The nanobody covered a patch near the amino terminus of its target, a DUF3168 domain-containing protein from Betaproteobacteria. This surface ran from a helix through a glycine-rich turn into a strand and the loop beyond it.

Target sequence: MIQQDLFAALAGVAGGRVYPNVAPNNVQKPYVVYARVSSAPENTLADGAPIENTRLQVDCFDITYAAAVALAETVKAAMKSSAITHVLLLEQDQFEPEALLHRVILDFSIWN

Starting nanobody: EVQLVESGGGLVQAGGSLRLSCVASGIDISNDILAWYRQPPGNERDWVATIMDDFGAYADSVKGRFTVSRDNAKNTLYLQMNSLEPEDTATYYCWDKTNNIWGQGTLVTVSS

Here is the predicted structure of the unmutated complex.
């Protein structure tokens, strides 16, 4: 199941501060939040067997820009080391002024 | 009063086994994401294992030797530690990631 695979692939990044969907208040930095943005069945042209394409957003948060970028690199490495078929579609830098945190957004396309 | 209390630590020879328990009181941990961390003497706290529902994820250094589990009827998190090595010597902490609550720790000493 994709949720178990994502959990296993990402569980150790940010010193284990990885959260599905939402992080608790006052979470220690750095931390990572991941969420499934969409999931759609796709047929393969070769044999017609269905596969699912899942869009995964991974948000990497830290106090400094360099640290948030470094955290995003560890997420990419964790995904590369996993058995999950994926492509990184987008990497985008943001700053969250209300939280005073740097945020790096990774948008993956995943097939299972 | 909300508490997580670890127990089951002690002195064990290399190659031995221990089972750690973390009993929660004042809070129901049945739907929480829970984790074990360890702090070797003079070092920082390291991630060991995380459990989400019934699915565990493990640090590379403990894979195949340690198993995380829970018993929701007893409101308890477990860590079964097999094939212990001197490098496993540490204070072990349980963590309720969902509510950001730590236990007080239990010491494990593995002698050669």
């Amino acid at each position: 199941m994709i949720q178990q695979d994502l959990f296993a692939a990402l569980a150790g990044v940010a010193g284990g501060r990885v959260y599905p969907n939402v992080a608790p208040n006052n979470v220690q930095k750095p931390y990572v939040v991941y969420a499934r943005v969409s999931s759609a069945p796709e047929n393969t042209l070769a044999d017609g067997a269905p596969i699912e394409n899942t869009r995964l957003q991974v948000d990497c948060f830290d106090i400094t820009y360099a640290a948030a970028v470094a955290l995003a690199e560890t997420v990419k490495a964790a995904m590369k080391s996993s058995a999950i078929t994926h492509v990184l579609l987008l990497e985008q830098d943001q700053f969250e002024p209300e939280a005073l945190l740097h945020r790096v957004i990774l948008d993956f396309s995943i097939w299972n | 009063e909300v508490q997580l209390v670890e127990s089951g630590g002690g002195l064990v020879q290399a190659g031995g086994s221990l089972r750690l328990s973390c009993v929660a009181s004042g809070i129901d941990i049945s739907n929480d994401i829970l984790a074990w961390y360890r702090q070797p003497p003079g070092n920082e706290r390291d991630w060991v294992a995380t459990i989400m529902d019934d699915f565990g994820a493990y640090a590379d250094s403990v894979k195949g030797r340690f198993t995380v589990s829970r018993d929701n009827a007893k409101n308890t998190l477990y860590l079964q530690m097999n094939s212990l090595e001197p490098e496993d010597t540490a204070t072990y902490y349980c963590w309720d990631k969902t509510n950001n609550i730590w236990g007080q720790g239990t010491l494990v000493t593995v002698s050669s």

Residues are numbered sequentially along each chain, without an antibody numbering scheme. The target's helix presented Gln4, Phe7, Ala11 and Gly12, the turn ran from Gly15 to Arg17, the strand carried Val18 to Pro20, and the loop included Pro24 to Asn26.

All structures, and all gains or losses in binding, were computed rather than measured. Each variant was built on the reference, meaning the best design so far, and compared with it.

## Variant 1: Met52 to Trp

Met52, in the binder's CDR2, lay against the target's Phe7. Swapping it for Trp was predicted to diminish affinity sharply. No reliable complex emerged, so there were no new contacts to read. A rigid indole may fit less easily beside Phe7 than flexible methionine. The starting design remained the reference.

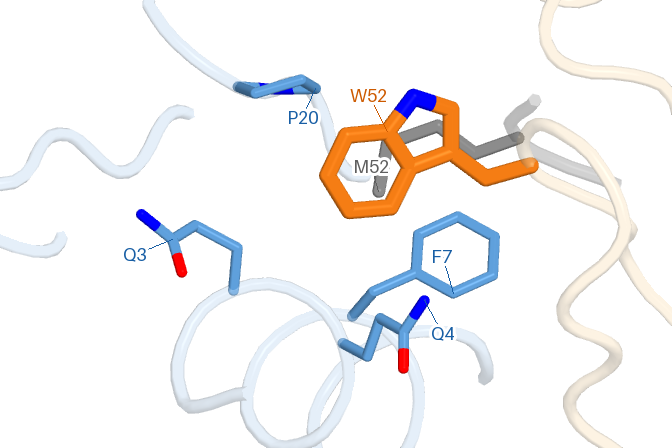
Met52 to Trp near the target's Gln3, Gln4, Phe7 and Pro20, with the old side chain gray, the new one orange and target residues blue. Dashes in these pictures mark polar contacts in a single prediction; the text counts only contacts that most of the models share.

## Variant 2: Ile33 to Leu, Thr50 to Gln

The binder's Ile33, in CDR1, touched the target's Pro20, while Thr50, in CDR2, rested against Phe7. Predicted binding under these swaps was improved, and both were carried forward.

Leu33 kept Pro20 and also reached Phe7. Gln50 touched Phe7 and Ala11 and hydrogen-bonded to the Phe7 backbone. Elsewhere, the binder's Asn100 gained a hydrogen bond to the backbone of the target's Asn26. Fuller coverage of the helix may have helped, though neither swap could be credited alone.

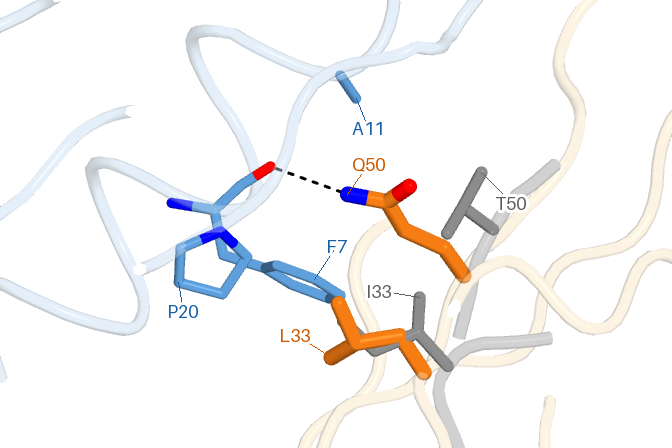
Thr50 to Gln and Ile33 to Leu, with the target's Phe7, Ala11 and Pro20.

## Variant 3: Leu33 to Gln, Lys97 to Gln

The binder's Leu33 bridged Phe7 and Pro20. Its Lys97, in CDR3, lay along the target's Tyr19 and hydrogen-bonded to the backbone of Gly16 and Val18. With Gln at both positions, computed binding fell steeply, and the pair was dropped.

The model found no convincing arrangement. Gln33 would put a polar amide on a nonpolar patch, and Gln97 lacks lysine's reach and charge, so either could have been responsible.

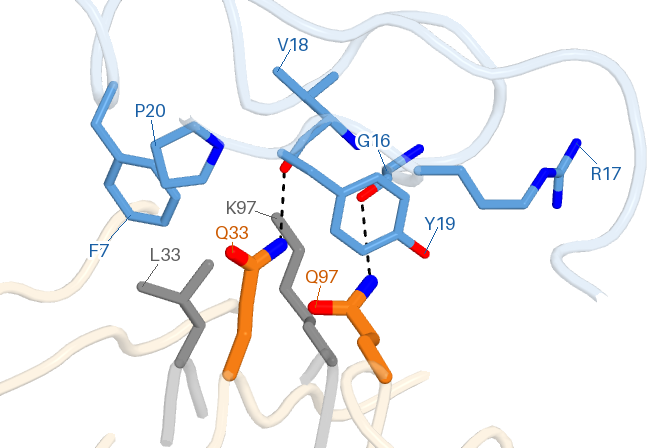
Lys97 to Gln and Leu33 to Gln, with the target's Phe7 and Gly16 through Pro20.

## Variant 4: Met52 to Trp, Lys97 to Met

In the reference, Met52 touched the target's Gln3 and Phe7, and Lys97 held the backbone of Gly16 and Val18 beside Tyr19. The variant with Trp52 and Met97 was predicted to bind worse and was set aside.

Trp52 met Phe7 and Pro20, so an indole could be accommodated after all. Met97 still touched Tyr19 but lost the hydrogen bonds, as did the binder's Gln50 at Phe7. Methionine mimics lysine's hydrocarbon stem without its ammonium tip, which plausibly explained part of the loss.

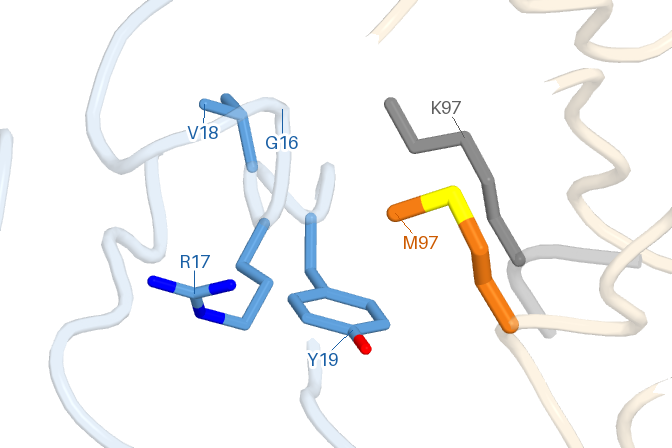
Lys97 to Met, with the target's Gly16, Arg17, Val18 and Tyr19.

## Variant 5: Leu33 to Ile, Gln50 to Tyr

The binder's Leu33 touched Phe7 and Pro20, and Gln50 lay over Phe7 and Ala11, bonded to the Phe7 backbone. The combination of Ile33 and Tyr50 fell far short of the reference in the prediction and was discarded.

Its position on the target was uncertain. Since Ile33 had been tolerated in the starting design, suspicion fell more on Tyr50, whose ring may have been too large to sit against the helix.

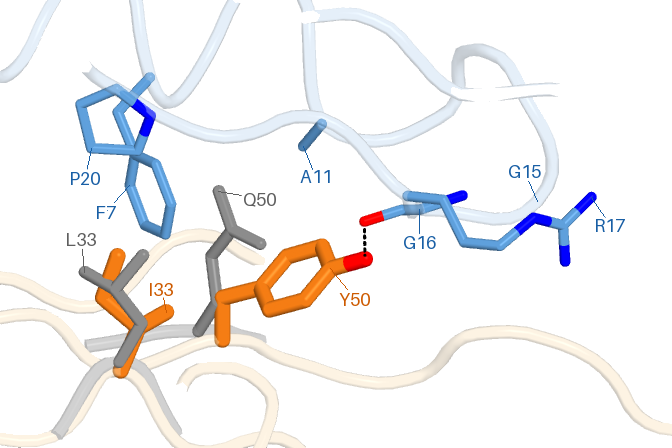
Gln50 to Tyr and Leu33 to Ile, with the target's Phe7, Ala11, Gly15 to Arg17 and Pro20.

## Variant 6: Gln50 to Leu, Phe55 to Met

Both CDR2 residues faced the target's helix, Gln50 at Phe7 and Ala11, and Phe55 at Gln4 and Phe7. Swapping them for Leu and Met appeared to lower predicted affinity, so the reference stood.

The binder adopted a different pose, with Leu50 against the target's Val69 and Ala70, and Met55 against Ala66 and Ala67. Losing the polar group at position 50 may have made this nonpolar patch competitive with the original site.

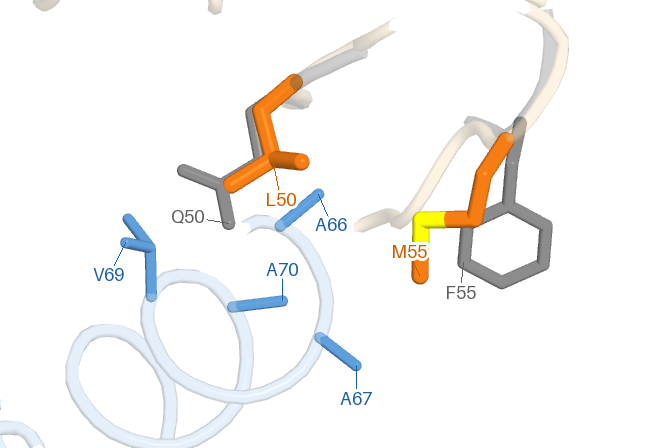
Gln50 to Leu and Phe55 to Met by the target's Ala66, Ala67, Val69 and Ala70, with the old binder laid onto the new pose.

## Variant 7: Phe55 to Tyr, Lys97 to Gln

The binder's Phe55 covered Gln4 and Phe7, while Lys97 engaged Gly16, Val18 and Tyr19. Modelled binding under Tyr55 and Gln97 was severely impaired, and neither was kept.

No dependable pose was found. Tyr55 added only a hydroxyl, and Gln97 had already appeared in a similar collapse, making the lost lysine the likelier cause.

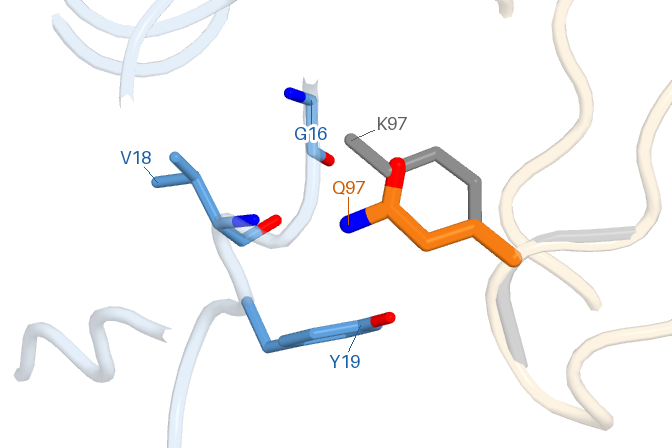
Lys97 to Gln by the target's Gly16, Val18 and Tyr19, with the variant laid onto the earlier design's pose.

## Variant 8: Phe55 to Val, Lys97 to Tyr

Here the binder's Phe55, at Gln4 and Phe7, became a small valine, and Lys97, at Gly16, Val18 and Tyr19, became an aromatic tyrosine. With these in place, predicted binding dropped sharply, and the reference was unchanged.

The complex could not be modelled with confidence. A stiff phenol probably could not reach the backbone as lysine had, although the part played by Val55 was unresolved.

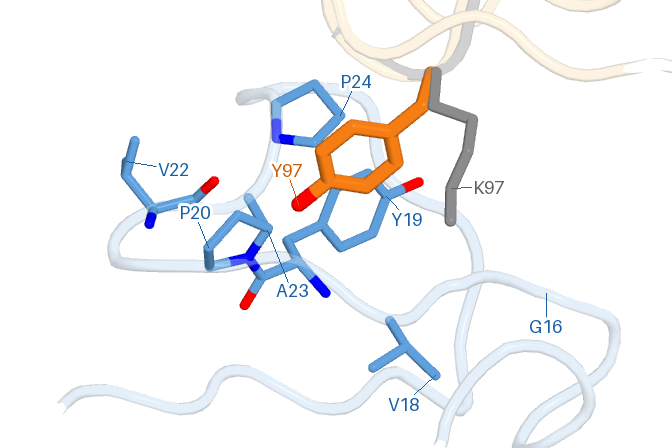
Lys97 to Tyr by the target's Gly16, Val18, Tyr19 and Pro24, with the variant laid onto the earlier design's pose.

## Variant 9: Gln50 to Thr, Phe55 to Val

The binder's Gln50 touched Phe7 and Ala11 and bonded to the helix backbone, and Phe55 touched Gln4 and Phe7. The variant with Thr50 and Val55 was expected to bind better and became the reference.

Thr50, the original residue, kept only the Phe7 contact, so the glutamine's hydrogen bond was evidently dispensable. Val55 reached the same partners as Phe55. The binder's Leu33 left Pro20, while its Trp47 gained Gly16 and its Asn100 bonded to the Asn25 backbone. Together, the smaller side chains may have let the binder settle more favorably. The result also pointed toward Tyr97 as the trouble in variant 8.

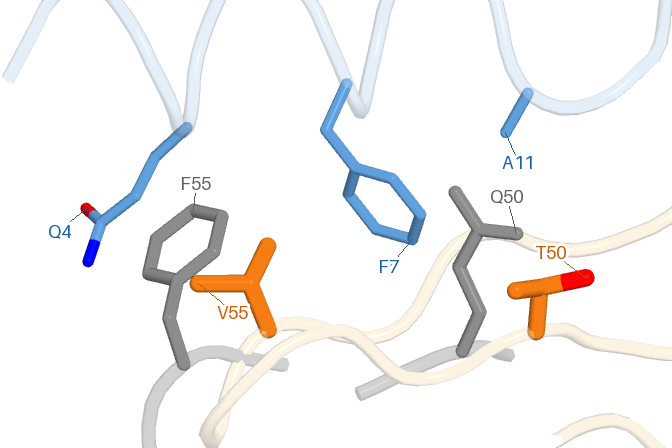
Phe55 to Val and Gln50 to Thr, with the target's Gln4, Phe7 and Ala11.

## Variant 10: Asn100 to Asp

Asn100, in the binder's CDR3, rested against the target's Pro24 and hydrogen-bonded to the Asn25 backbone. The swap to Asp underperformed the reference in the calculation and was not retained.

Asp100 made no lasting contact with the target. The two side chains have nearly the same shape, but aspartate is charged and cannot donate a hydrogen bond, which suggested that the loop favored a neutral amide.

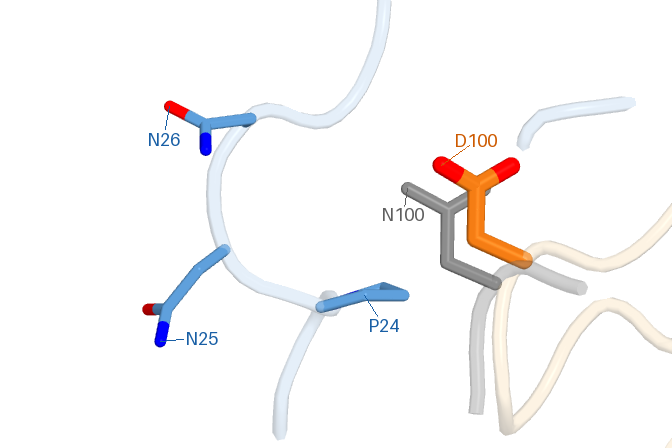
Asn100 to Asp, with the target's Pro24, Asn25 and Asn26.

## Variant 11: Gly56 to His, Asn100 to Ala

Gly56, in the binder's CDR2, only grazed Phe7, while Asn100 engaged Pro24 and Asn25. Swapping in His56 and Ala100 was predicted to weaken affinity greatly, and both were dropped.

No trustworthy pose resulted. Alanine removed the amide that bonded to the target's loop, and histidine may have disturbed a CDR2 conformation that relied on glycine's flexibility. The effects could not be separated.

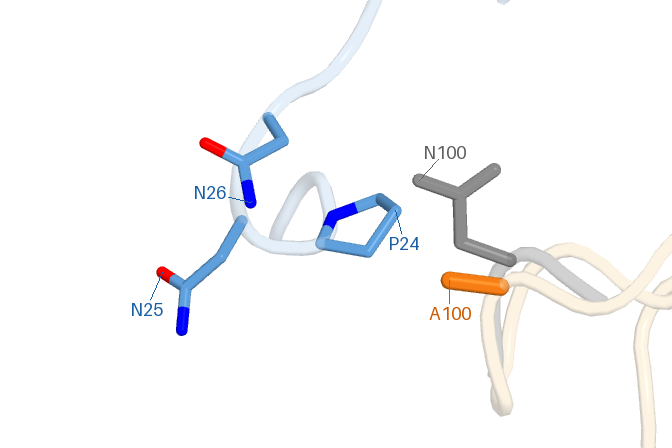
Asn100 to Ala by the target's Pro24, Asn25 and Asn26, with the variant laid onto the earlier design's pose.

## Variant 12: Met52 to Asn, Gly56 to Arg

The binder's Met52 lay against Phe7, which Gly56 just brushed. Computed binding under Asn52 and Arg56 was badly impaired, leaving the reference in place.

The binder had no well-defined position. A short amide and a long charged side chain both seemed poor neighbors for an aromatic ring previously covered by methionine.

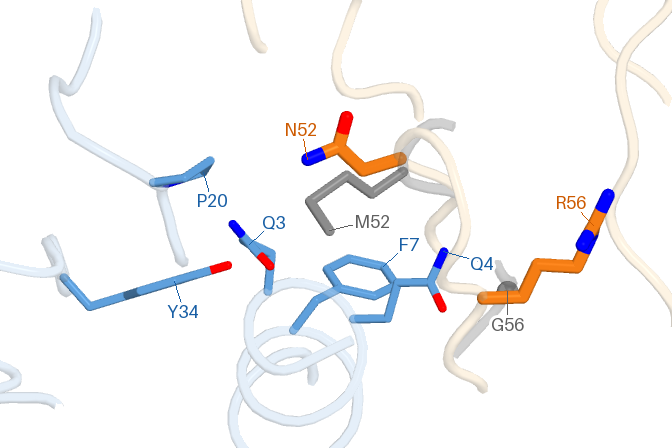
Met52 to Asn and Gly56 to Arg near the target's Gln4, Phe7, Pro20 and Tyr34, with the variant laid onto the earlier design's pose.

## Variant 13: Trp95 to Val

Trp95, in the binder's CDR3, leaned against the target's Arg17. With Val in its place, predicted binding rose, and this variant became the reference.

Val95 had no persistent contact with the target, so the contacts did not explain the gain. Removing a bulky ring may have given nearby Lys97 or the target's turn more room. Although tryptophan often pairs well with arginine, that pairing appeared unnecessary here.

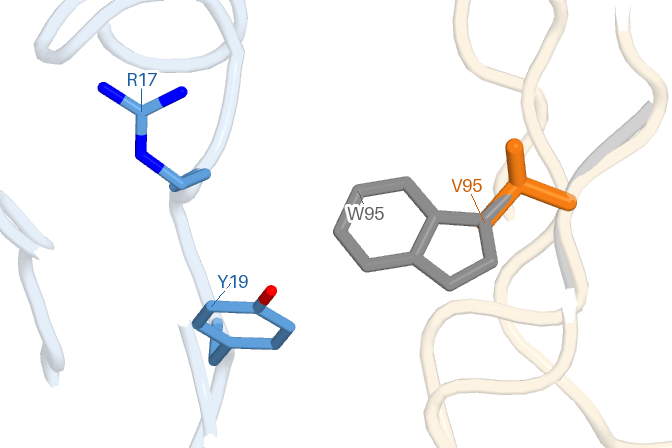
Trp95 to Val, with the target's Arg17 and Tyr19.

## Variant 14: Leu33 to Ile, Asn100 to Tyr

The binder's Leu33 touched Phe7, and Asn100 now bonded to the backbone of Asn25 and Asn26 while resting against Pro24. The Ile33 and Tyr100 variant was predicted to bind much worse and was discarded.

Ile33 touched Pro20 instead of Phe7, as it had at the start. Tyr100 kept Pro24 but lost the hydrogen bonds. Both changes may have contributed, and a ring against proline seemed a poor substitute for the amide.

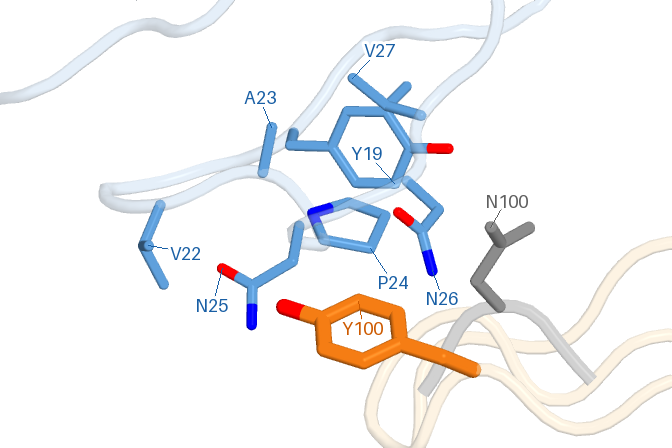
Asn100 to Tyr, with the target's Tyr19 and Val22 through Val27.

## Variant 15: Gly56 to Ser, Asn100 to Tyr

The binder's Gly56 skimmed Phe7, and Asn100 held the loop from Pro24 to Asn26. The pairing of Ser56 and Tyr100 trailed the reference by a wide predicted margin and was not adopted.

No credible complex formed in the model. Tyr100 had still allowed one in variant 14, hinting that even a small side chain at position 56 added a cost.

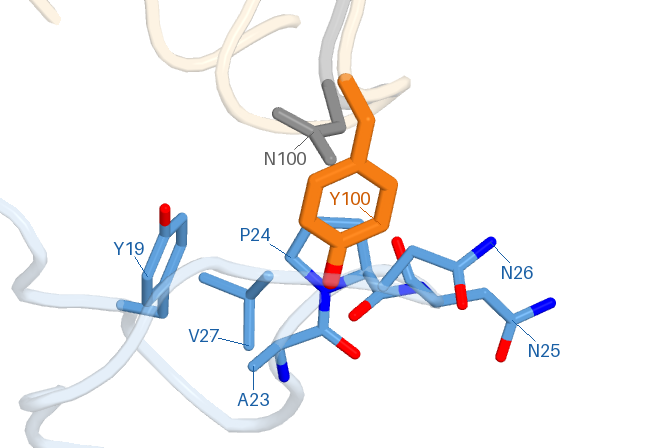
Asn100 to Tyr by the target's Tyr19 and Ala23 through Val27, with the variant laid onto the earlier design's pose.

## Variant 16: Leu33 to Phe, Lys97 to Phe

The binder's Leu33 met Phe7, and Lys97 lay beside Tyr19, bonded to Gly16 and Val18. Swapping both for Phe was predicted to cut affinity sharply, so the reference held.

The pose was too uncertain to interpret. Aromatic rings might have paired with Phe7 and Tyr19, but Phe97 could offer no side-chain hydrogen bond, and either ring may have crowded the interface.

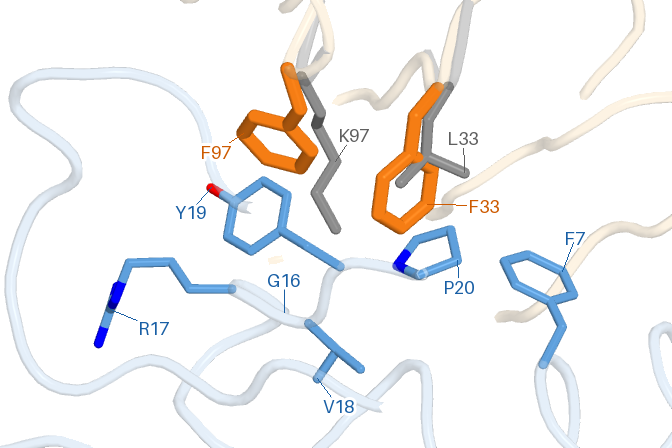
Lys97 to Phe and Leu33 to Phe by the target's Phe7 and Gly16 through Pro20, with the variant laid onto the earlier design's pose.

## Variant 17: Leu33 to Tyr, Gly56 to Glu

The binder's Leu33 sat against Phe7, with Gly56 at the ring's fringe. Under Tyr33 and Glu56, modelled binding was greatly reduced, and neither was carried forward.

Tyr33 touched Pro20 rather than Phe7, and Glu56 remained marginal. Losing the leucine's contact, or adding a charge with no evident partner, could have accounted for the drop.

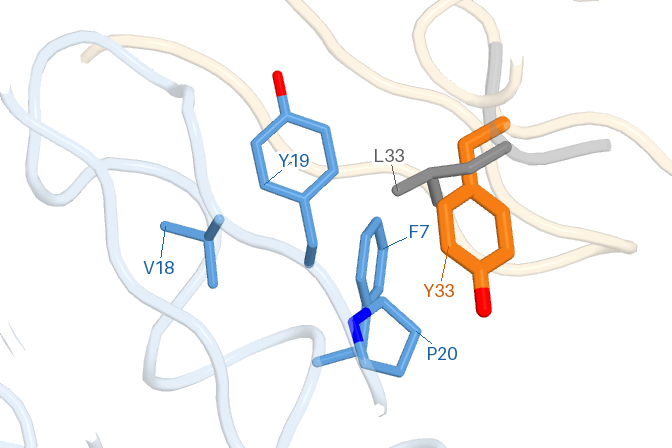
Leu33 to Tyr, with the target's Phe7, Val18, Tyr19 and Pro20.

## Variant 18: Ile51 to Val, Ala57 to Thr

In the binder's CDR2, Ile51 scarcely reached Phe7, whereas Ala57 lay directly against it. With Val51 and Thr57 in place, predicted binding fell heavily, and the pair was dropped.

Val51 stayed peripheral, and Thr57 spread over Phe7, Ala8 and Ala11. This broader contact did not explain the loss. Threonine may have wedged against the helix, or valine may have supported CDR2 less well.

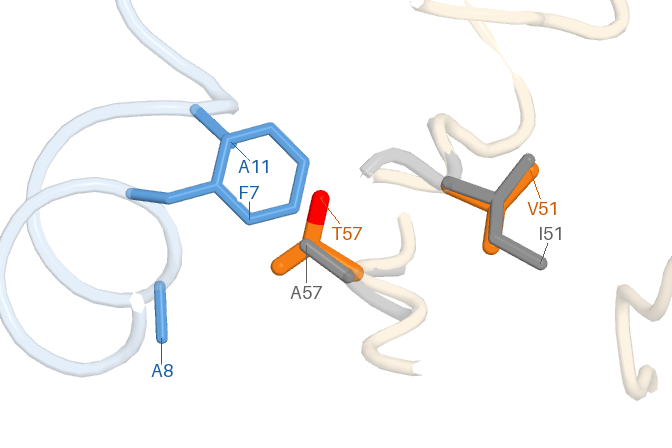
Ala57 to Thr and Ile51 to Val, with the target's Phe7, Ala8 and Ala11.

## Variant 19: Lys97 to Thr

The binder's Lys97 ran along Tyr19 and hydrogen-bonded to the backbone of Gly16 and Val18. The Thr97 variant was expected to bind worse and was not kept.

Thr97 still touched Tyr19 but lost the backbone bonds, as Met97 had. Because this swap came alone, it gave the clearest evidence that lysine mattered, probably by placing an ammonium group among backbone carbonyls.

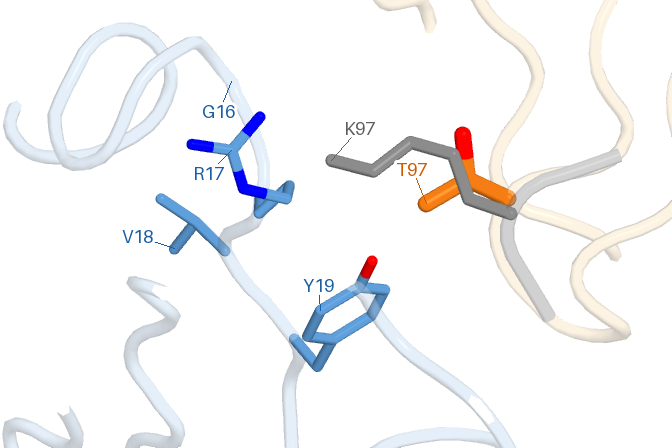
Lys97 to Thr, with the target's Gly16, Arg17, Val18 and Tyr19.

## What the predictions favored

The best design overall was variant 13, which carried Ile33 to Leu, Phe55 to Val and Trp95 to Val. It was predicted to bind far better than the starting nanobody, with a confidently modelled interface.

Final nanobody: EVQLVESGGGLVQAGGSLRLSCVASGIDISNDLLAWYRQPPGNERDWVATIMDDVGAYADSVKGRFTVSRDNAKNTLYLQMNSLEPEDTATYYCVDKTNNIWGQGTLVTVSS

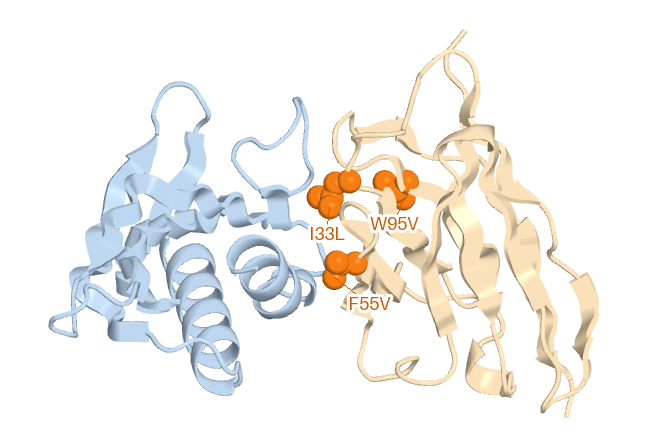
The final complex, with the target pale blue, the binder pale orange and the side chains that differ from the start as orange spheres.

Around the target's Phe7, the predictions favored small to medium, mostly nonpolar side chains: the binder's Leu33, Thr50, Met52, Val55 and Ala57, with glycine retained at 56. Most evidence there came from paired swaps, so individual preferences remained tentative. In the framework, Trp47 covered Ala11, Gly12, Gly15 and Gly16, and Tyr37 hydrogen-bonded to the backbone of Gly15 and Gly16, though neither was varied.

Along the target's turn, strand and loop, the predictions favored side chains that bond to exposed backbone: long, positive Lys97 for Gly16 and Val18, and the neutral amide of Asn100 for Asn25 and Asn26. Every variant replacing either was predicted to bind worse. At position 95, valine was preferred to tryptophan despite giving up contact with Arg17.

The changes to avoid, by these predictions, were new aromatic bulk or strongly polar groups at 33 and 52, a ring at 50, any of the side chains tried at 56, and above all trading the backbone hydrogen bonds of 97 and 100 for nonpolar contact.